Engineer: The target is a YCII-related domain-containing protein from Mucilaginibacter: MIHASAYKDPHHVMLFFEEITNAANHQQCLTDRVGYYEELKSNGKVVISGNFWNQDKNFVIVSVSNDDELLHIIENDPAIKQNVLELVKAMPF

The starting binder is a nanobody: QLQLVESGGGLVQAGGSMRLSCAASRNIALFLVGWHRQAPGKQRELVAKILLKSTNYADSVKGRFTISRDNTKNTVYLQMNSLKVEDTAVYYCAATDVFTDAEYWGQGTQVTVSS

Modelled complex:
Amino acid sequence: MIHASAYKDPHHVMLFFEEITNAANHQQCLTDRVGYYEELKSNGKVVISGNFWNQDKNFVIVSVSNDDELLHIIENDPAIKQNVLELVKAMPF
Amino acid sequence: QLQLVESGGGLVQAGGSMRLSCAASRNIALFLVGWHRQAPGKQRELVAKILLKSTNYADSVKGRFTISRDNTKNTVYLQMNSLKVEDTAVYYCAATDVFTDAEYWGQGTQVTVSS
């Protein structure tokens, strides 16, 4: 089990997302997503978000204390819920 | 260290339905889990994949197959409806750890669709 135990200290995790090909109505979903991460940023749970120069790829850096908090953030991302983006990689640092 | 065991395969008539299960030996909430299939003489192909709530399907199975997961049972399912003879293959479950990229495979389960 990779993340079965709580983190010792809050961790930064870089989350990498890619767009799912032919997702319908993805522009409105991505607009809603901006608001989602701005709210988390104001609460100290998101450090920064951005796009790579490749338009299909973006990232979010989160500050989380355990796997459950990490899962909660990802599961409630509007683009994950609406199958517009997929998580490809998570990188703790 | 992760073991995957597929089950649910067998013989089914064309037009029928079948549900495959992939049971994992531990928590797979942050694993990209996919069903792959390999027909005789053909290359293995991805059929469907799931990570969290995000799903993706091969064009050949869209609308007929549904991938889902039950995290309380560490199990991923493939519901296969409107089966065709062309769906005959060995079906493999594979899981990739999003943190390490480590990849794990089951031994496969045979699905045979008869006309």
């Amino acid at each position: 089990m990779i993340h079965a135990s709580a983190y010792k200290d809050p961790h930064h995790v870089m989350l990498f997302f890619e767009e799912i090909t032919n997702a319908a109505n993805h522009q409105q979903c991505l607009t809603d997503r901006v608001g989602y991460y701005e709210e988390l940023k104001s609460n100290g749970k998101v450090v920064i978000s951005g796009n790579f120069w490749n338009q299909d790829k973006n990232f979010v850096i989160v500050s989380v204390s355990n796997d459950d908090e990490l899962l909660h953030i990802i599961e409630n991302d509007p683009a994950i819920k609406q199958n517009v983006l997929e998580l490809v990689k998570a990188m703790p640092f | 260290q992760l073991q995957l065991v597929e089950s649910g395969g067998g013989l089914v008539q064309a037009g029928g339905s079948m549900r495959l299960s992939c049971a994992a030996s531990r928590n797979i909430a942050l694993f990209l889990v996919g069903w792959h299939r390999q027909a005789p003489g053909k290359q293995r192909e991805l059929v469907a994949k799931i990570l969290l709530k995000s799903t993706n399907y091969a064009d050949s199975v869209k609308g007929r197959f549904t991938i889902s997961r039950d995290n309380t049972k560490n199990t991923v399912y493939l519901q296969m409806n409107s089966l065709k003879v062309e769906d005959t293959a060995v079906y493999y479950c594979a899981a990739t750890d999003v943190f390490t990229d480590a990849e794990y495979w089951g031994q496969g389960t045979q699905v045979t669709v008869s006309s």

How does it sit?

Analyst: All the structures and binding effects here come from computational prediction, with none measured in a laboratory. Numbering is sequential along each chain, without an antibody scheme.

The binder's Ala29 and Leu30 in CDR1 rest on target Leu71, in a helix. In CDR2, Leu52 meets target Ile74 and Leu51 meets target Leu87. Binder Lys49 forms a salt bridge with target Glu86, while Ser54 and Thr55 hydrogen-bond to target Leu85 and Asn83. In CDR3, Val98, Phe99 and Asp101 engage the target strand around Lys89 and Ala90. This is our first baseline, the best design so far.

Engineer: Does the K53T variant still hold onto the target as well as before?

Analyst: No, it is predicted to hold less well. Lys53 in CDR2 only grazes target Glu75, Ile80, Lys81 and Asn83, yet with threonine the binder has no reliable placement. Such light contacts don't explain the loss.

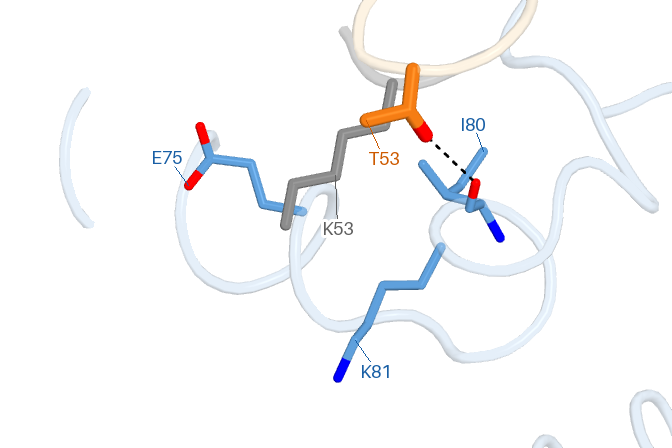
K53T near target Glu75, Ile80 and Lys81, with the old side chain gray, the new one orange and target residues blue. The close-ups each come from a single predicted structure, whose polar contacts are dashed; the text goes by what most predictions agree on, which may be fewer bonds.

Engineer: Would D97V tighten or loosen the grip?

Analyst: Loosen it, by prediction. Asp97 in CDR3 has no consistent target contact, but the valine variant cannot be placed with confidence. The aspartate may help shape its own loop.

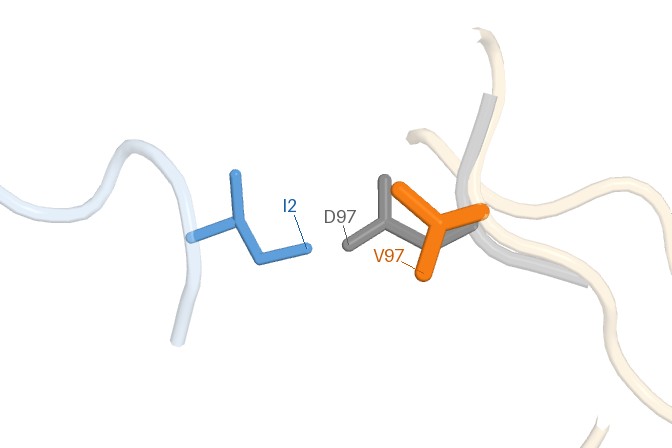
D97V overlaid on the baseline pose, near target Ile2.

Engineer: Imagine the baseline with only L30I changed. How would its affinity compare?

Analyst: Lower predicted affinity. Binder Leu30 lies against target Leu71, and with isoleucine the pose becomes uncertain. Both are hydrophobic, so branching close to the backbone may be the difficulty.

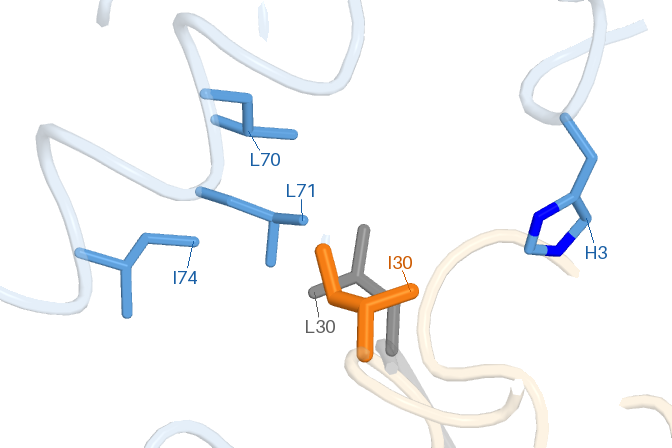
L30I beside target Leu70, Leu71 and Ile74.

Engineer: Does V98W hold on as well as the baseline?

Analyst: No, its modelled hold is weaker. Val98 in CDR3 shares a backbone hydrogen bond with target Ala90. Tryptophan leaves no dependable pose, perhaps because its bulk keeps the backbones apart.

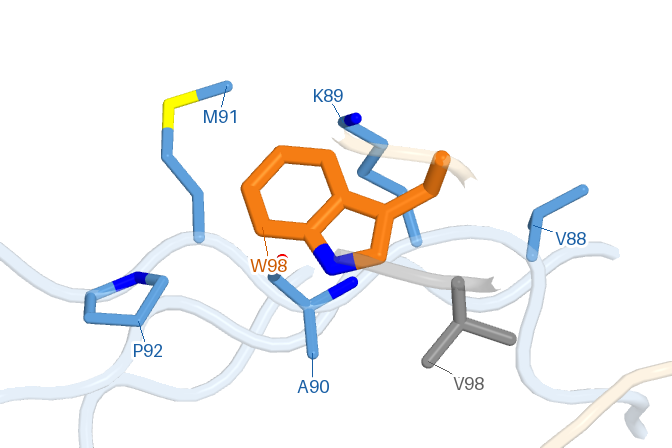
V98W overlaid on the baseline pose, along target Val88 to Pro92.

Engineer: Would K49G tighten the grip or loosen it?

Analyst: It is expected to loosen it. Glycine removes CDR2's salt bridge to target Glu86, and the binder's placement becomes unclear. Both the lost charge and a more flexible backbone could contribute.

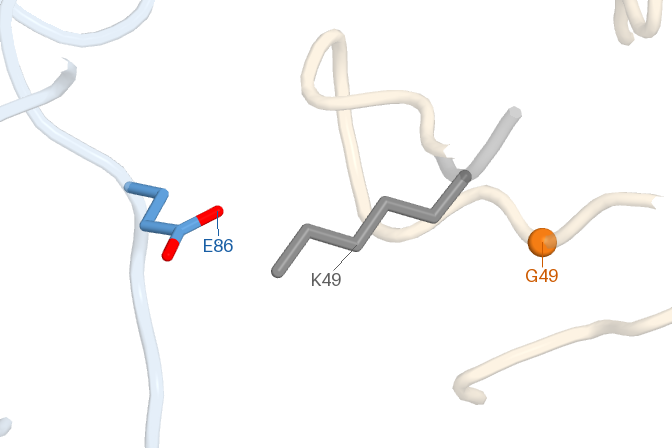
K49G opposite target Glu86.

Engineer: Suppose only D101Y differs. How does affinity compare?

Analyst: It is predicted to be lower. Asp101 in CDR3 lies against target Lys89 and forms a salt bridge with it. Neutral tyrosine gives no convincing pose, suggesting that the charge pair matters.

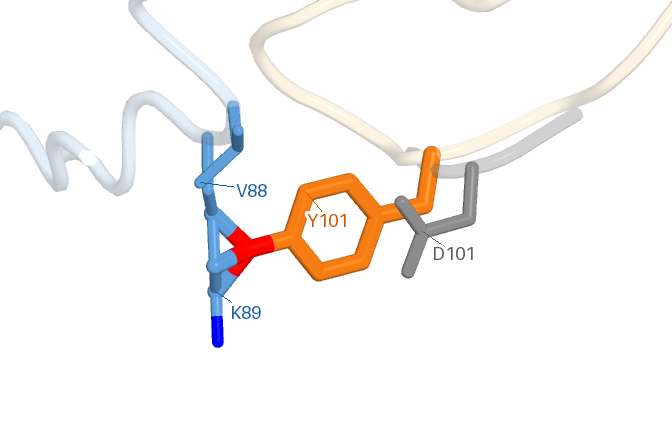
D101Y beside target Val88 and Lys89.

Engineer: Does the L30F variant keep its hold?

Analyst: Yes, and it is predicted to hold even better. Where leucine meets target Leu71, phenylalanine reaches Leu70 as well. The broad ring probably covers more of the helix's hydrophobic face. L30F joins the baseline.

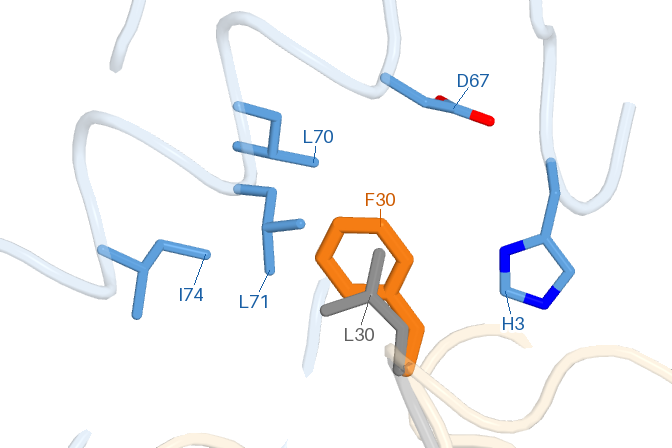
L30F with target Asp67, Leu70, Leu71 and Ile74.

Engineer: Would F99T tighten or loosen the grip?

Analyst: Loosen it greatly, in the prediction. Phe99 in CDR3 nestles against target Ile2, Ala90 and Pro92, with a backbone hydrogen bond to Lys89. Threonine leaves the pose unresolved, and is likely too small and polar to replace the ring.

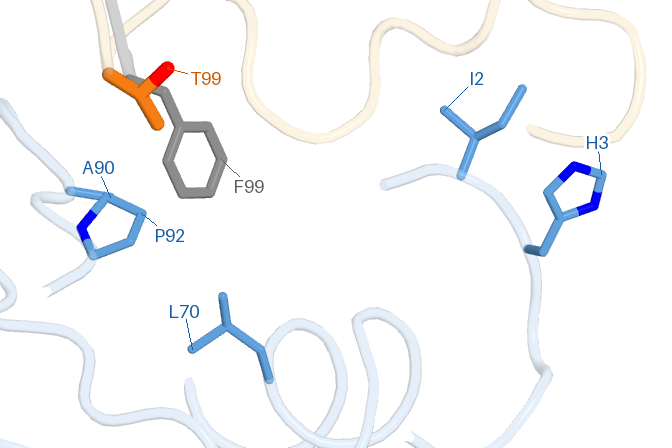
F99T among target Ile2, Ala90 and Pro92.

Engineer: Picture the baseline with just S54T. What happens to affinity?

Analyst: Computed affinity rises. Threonine keeps serine's hydrogen bond to the target Leu85 backbone and its contact with Glu86, and adds target Ile20. Binder Lys53 also settles against target Ile80 and Lys81. The extra methyl seems to improve packing while the hydroxyl keeps its role. S54T is carried forward.

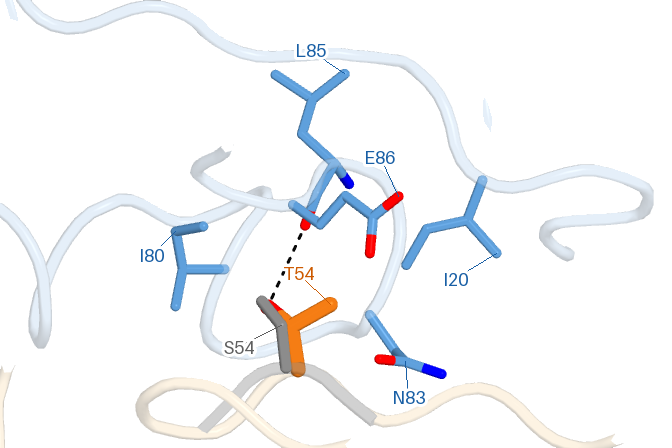
S54T with target Ile20, Leu85 and Glu86.

Engineer: Does T55P hold on as well as before?

Analyst: No, less well, as modelled. Binder Thr55 makes a backbone hydrogen bond to target Asn83, which proline only brushes. The packing gained in the previous step goes too. Proline lacks a backbone NH and restricts the chain, either of which could unsettle CDR2.

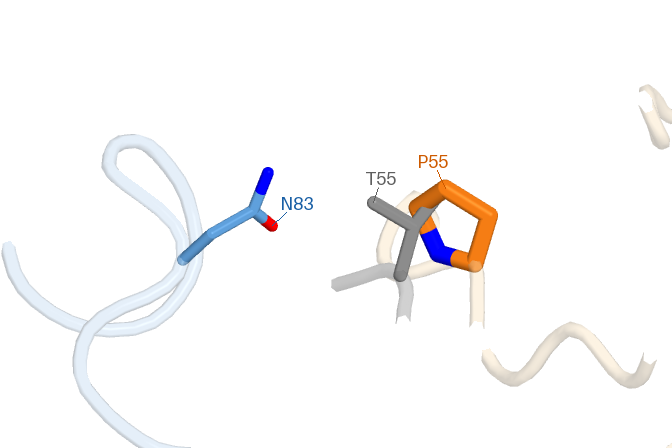
T55P next to target Asn83.

Engineer: Would K53L make the grip tighter or looser?

Analyst: Looser, by prediction. Leucine retains target Ile80 and Lys81 and adds Glu75. However, binder Thr54 loses its hydrogen bond to target Leu85 while gaining contact with Ile80, and binder Ala29 leaves target Leu71. The added packing apparently fails to repay those losses.

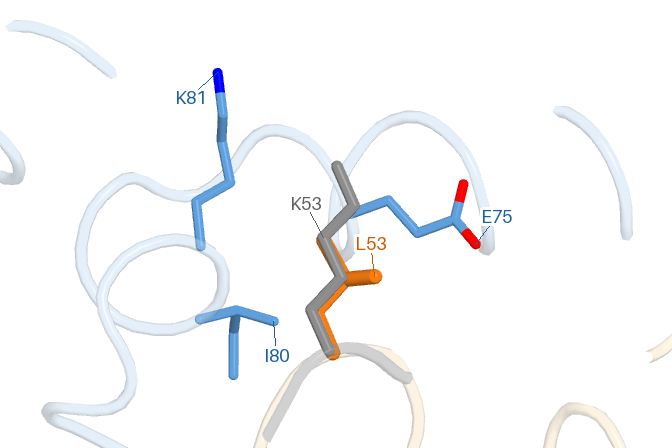
K53L facing target Glu75, Ile80 and Lys81.

Engineer: Imagine L52I as the only difference. How would affinity compare?

Analyst: Much higher predicted affinity. Leucine at this CDR2 position touches target Ile74, whereas isoleucine spans Leu71, Ile74 and Glu75. Binder Asn56 gains a hydrogen bond to target Glu86, binder Lys53 shifts from target Ile80 and Lys81 to Glu75, and binder Ala29 loses target Leu71. The two side chains are isomers, so a better shape match to the helix is the likely cause. L52I enters the baseline.

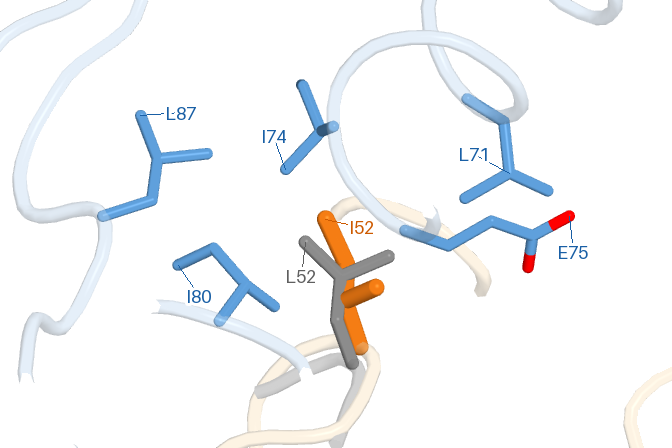
L52I beside target Leu71, Ile74 and Glu75.

Engineer: Does the T54I variant still hold as well?

Analyst: No, its predicted hold is far weaker. Binder Thr54 touches target Glu86 and hydrogen-bonds to the Leu85 backbone. Isoleucine is similarly branched but has no hydroxyl, and it yields no trustworthy pose. That points to a need for a hydrogen-bonding side chain.

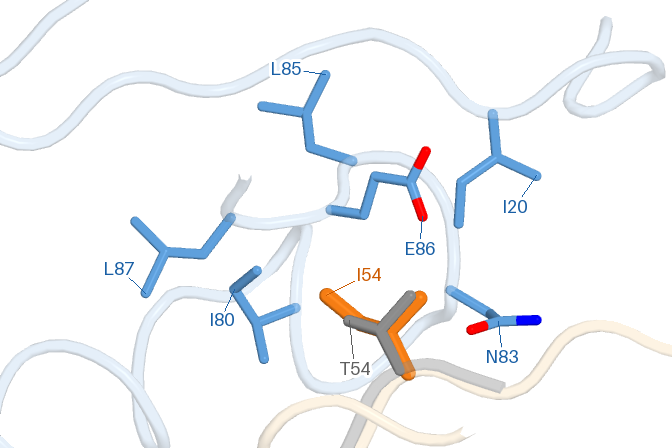
T54I overlaid on the baseline pose, near target Leu85 and Glu86.

Engineer: Would V98E tighten or loosen the grip?

Analyst: It is expected to loosen it sharply. Binder Val98 pairs with the backbone of target Ala90, while the glutamate variant finds no clear placement. A charge may be costly to shield from water where the chains run so close.

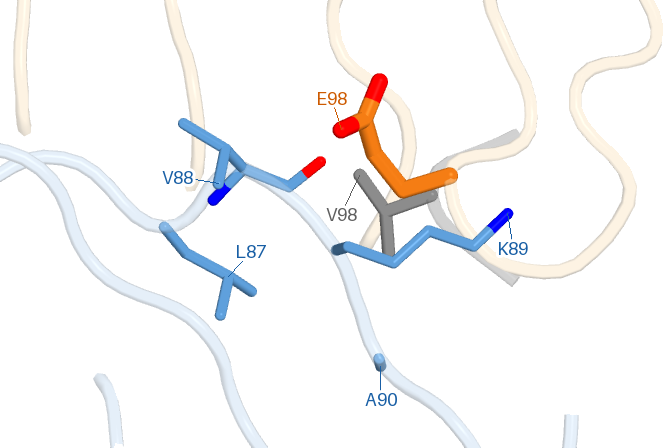
V98E overlaid on the baseline pose, along target Leu87 to Ala90.

Engineer: With N56F as the sole mutation, how does affinity compare?

Analyst: Roughly unchanged, as computed. Asn56 in CDR2 hydrogen-bonds to target Glu86, and phenylalanine makes no lasting contact. That bond appears dispensable, perhaps because Glu86 has other partners. The baseline keeps asparagine.

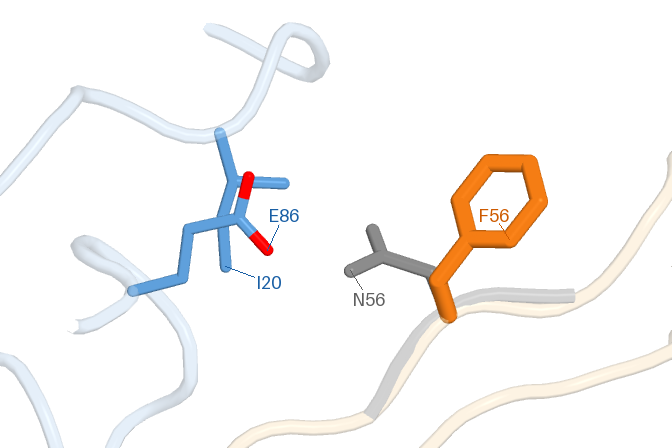
N56F near target Ile20 and Glu86.

Engineer: Does F30I hold onto the target as well?

Analyst: No, it is predicted to hold far less well. Both side chains touch target Asp67, Leu70 and Leu71. Binder Lys53 loses target Glu75, while binder Asp97 and Phe99 gain target His3 and Leu70, respectively. These shifts don't explain so large a drop, though the result agrees with L30I in suggesting that isoleucine fits poorly here.

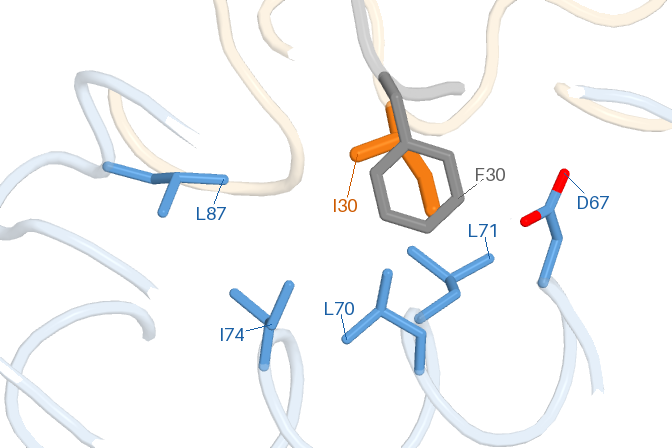
F30I with target Asp67, Leu70 and Leu71.

Engineer: Would I52K tighten the grip or loosen it?

Analyst: Loosen it severely, in the prediction. Binder Ile52 sits against target Leu71, Ile74 and Glu75, and lysine leaves the complex poorly defined. Even with a glutamate nearby, this largely hydrophobic spot seems unsuited to a long, charged side chain.

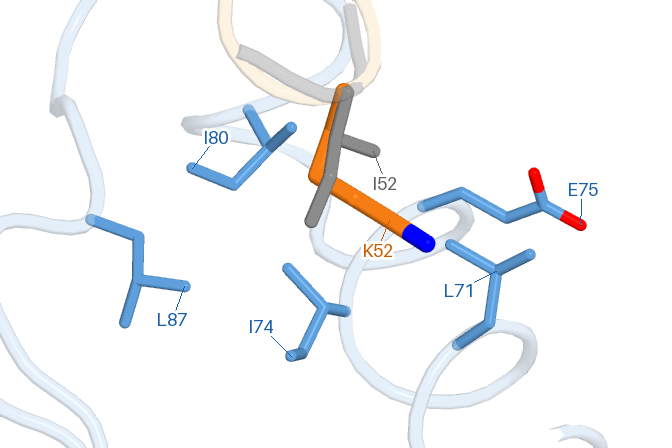
I52K overlaid on the baseline pose, by target Leu71, Ile74 and Glu75.

Engineer: Imagine only T54Q is changed. Where does affinity land?

Analyst: At a comparable predicted level. Glutamine keeps the bond to target Leu85 and the contact with Glu86, and adds hydrogen bonds to target Asn83 and the Ile80 backbone. Binder Lys53 gains a salt bridge to target Glu75, but binder Thr55 and Asn56 lose their bonds to target Asn83 and Glu86. Gains and losses plausibly cancel, and threonine stays.

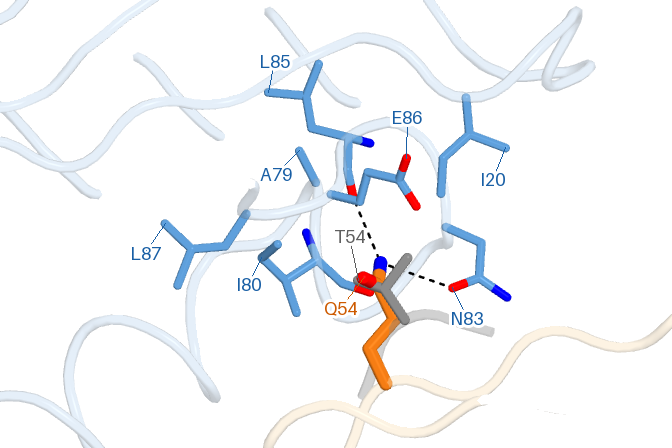
T54Q among target Ile80, Asn83, Leu85 and Glu86.

Engineer: Does the T100Y variant hold on as well as the baseline?

Analyst: No, its modelled hold is weaker. Thr100 in CDR3 skims target Lys89, whereas tyrosine leans on target Met1. The contacts don't account for the decline, although a chain end may be too mobile to offer useful packing.

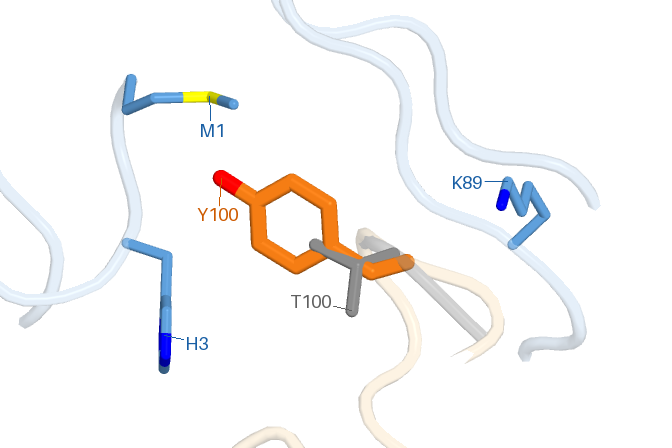
T100Y with target Met1, His3 and Lys89.

Engineer: Which design is best overall?

Analyst: The one carrying L30F, L52I and S54T, which has a confidently modelled interface and is predicted to bind far better than the start. Its sequence is: QLQLVESGGGLVQAGGSMRLSCAASRNIAFFLVGWHRQAPGKQRELVAKILIKTTNYADSVKGRFTISRDNTKNTVYLQMNSLKVEDTAVYYCAATDVFTDAEYWGQGTQVTVSS

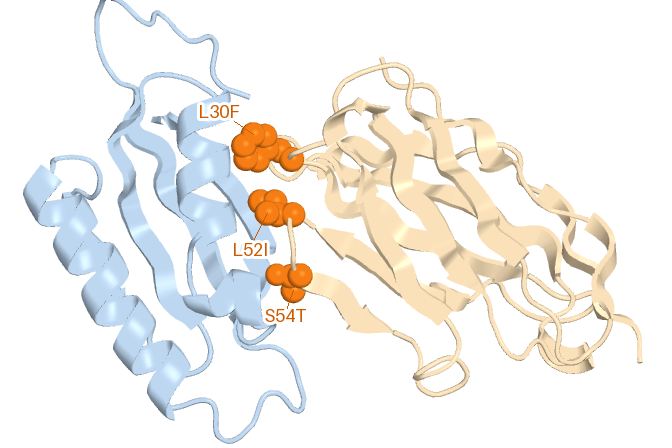
The final complex, with the target pale blue, the binder pale orange and the side chains of L30F, L52I and S54T as orange spheres.

Engineer: What does this target want from a binder?

Analyst: The predictions favor hydrophobic side chains of particular shapes against the target helix from Asp67 to Glu75: phenylalanine at binder position 30 and isoleucine at 52. Isoleucine beats leucine at 52 and trails it at 30, so the two are not interchangeable.

Along the target strand, they favor a hydrogen-bond donor at binder position 54, threonine or glutamine, for the backbone of target Leu85. They also favor compact Val98 and aromatic Phe99 by target Ala90 and Pro92, with binder Lys49 and Asp101 supplying opposite charges to target Glu86 and Lys89.

They argue against charge at binder positions 52 and 98, large rings at 98 and 100, a purely hydrophobic side chain at 54 and proline at 55. Binder Lys53 and Asp97 are best kept despite their sparse contacts, while position 56 tolerates losing its hydrogen bond.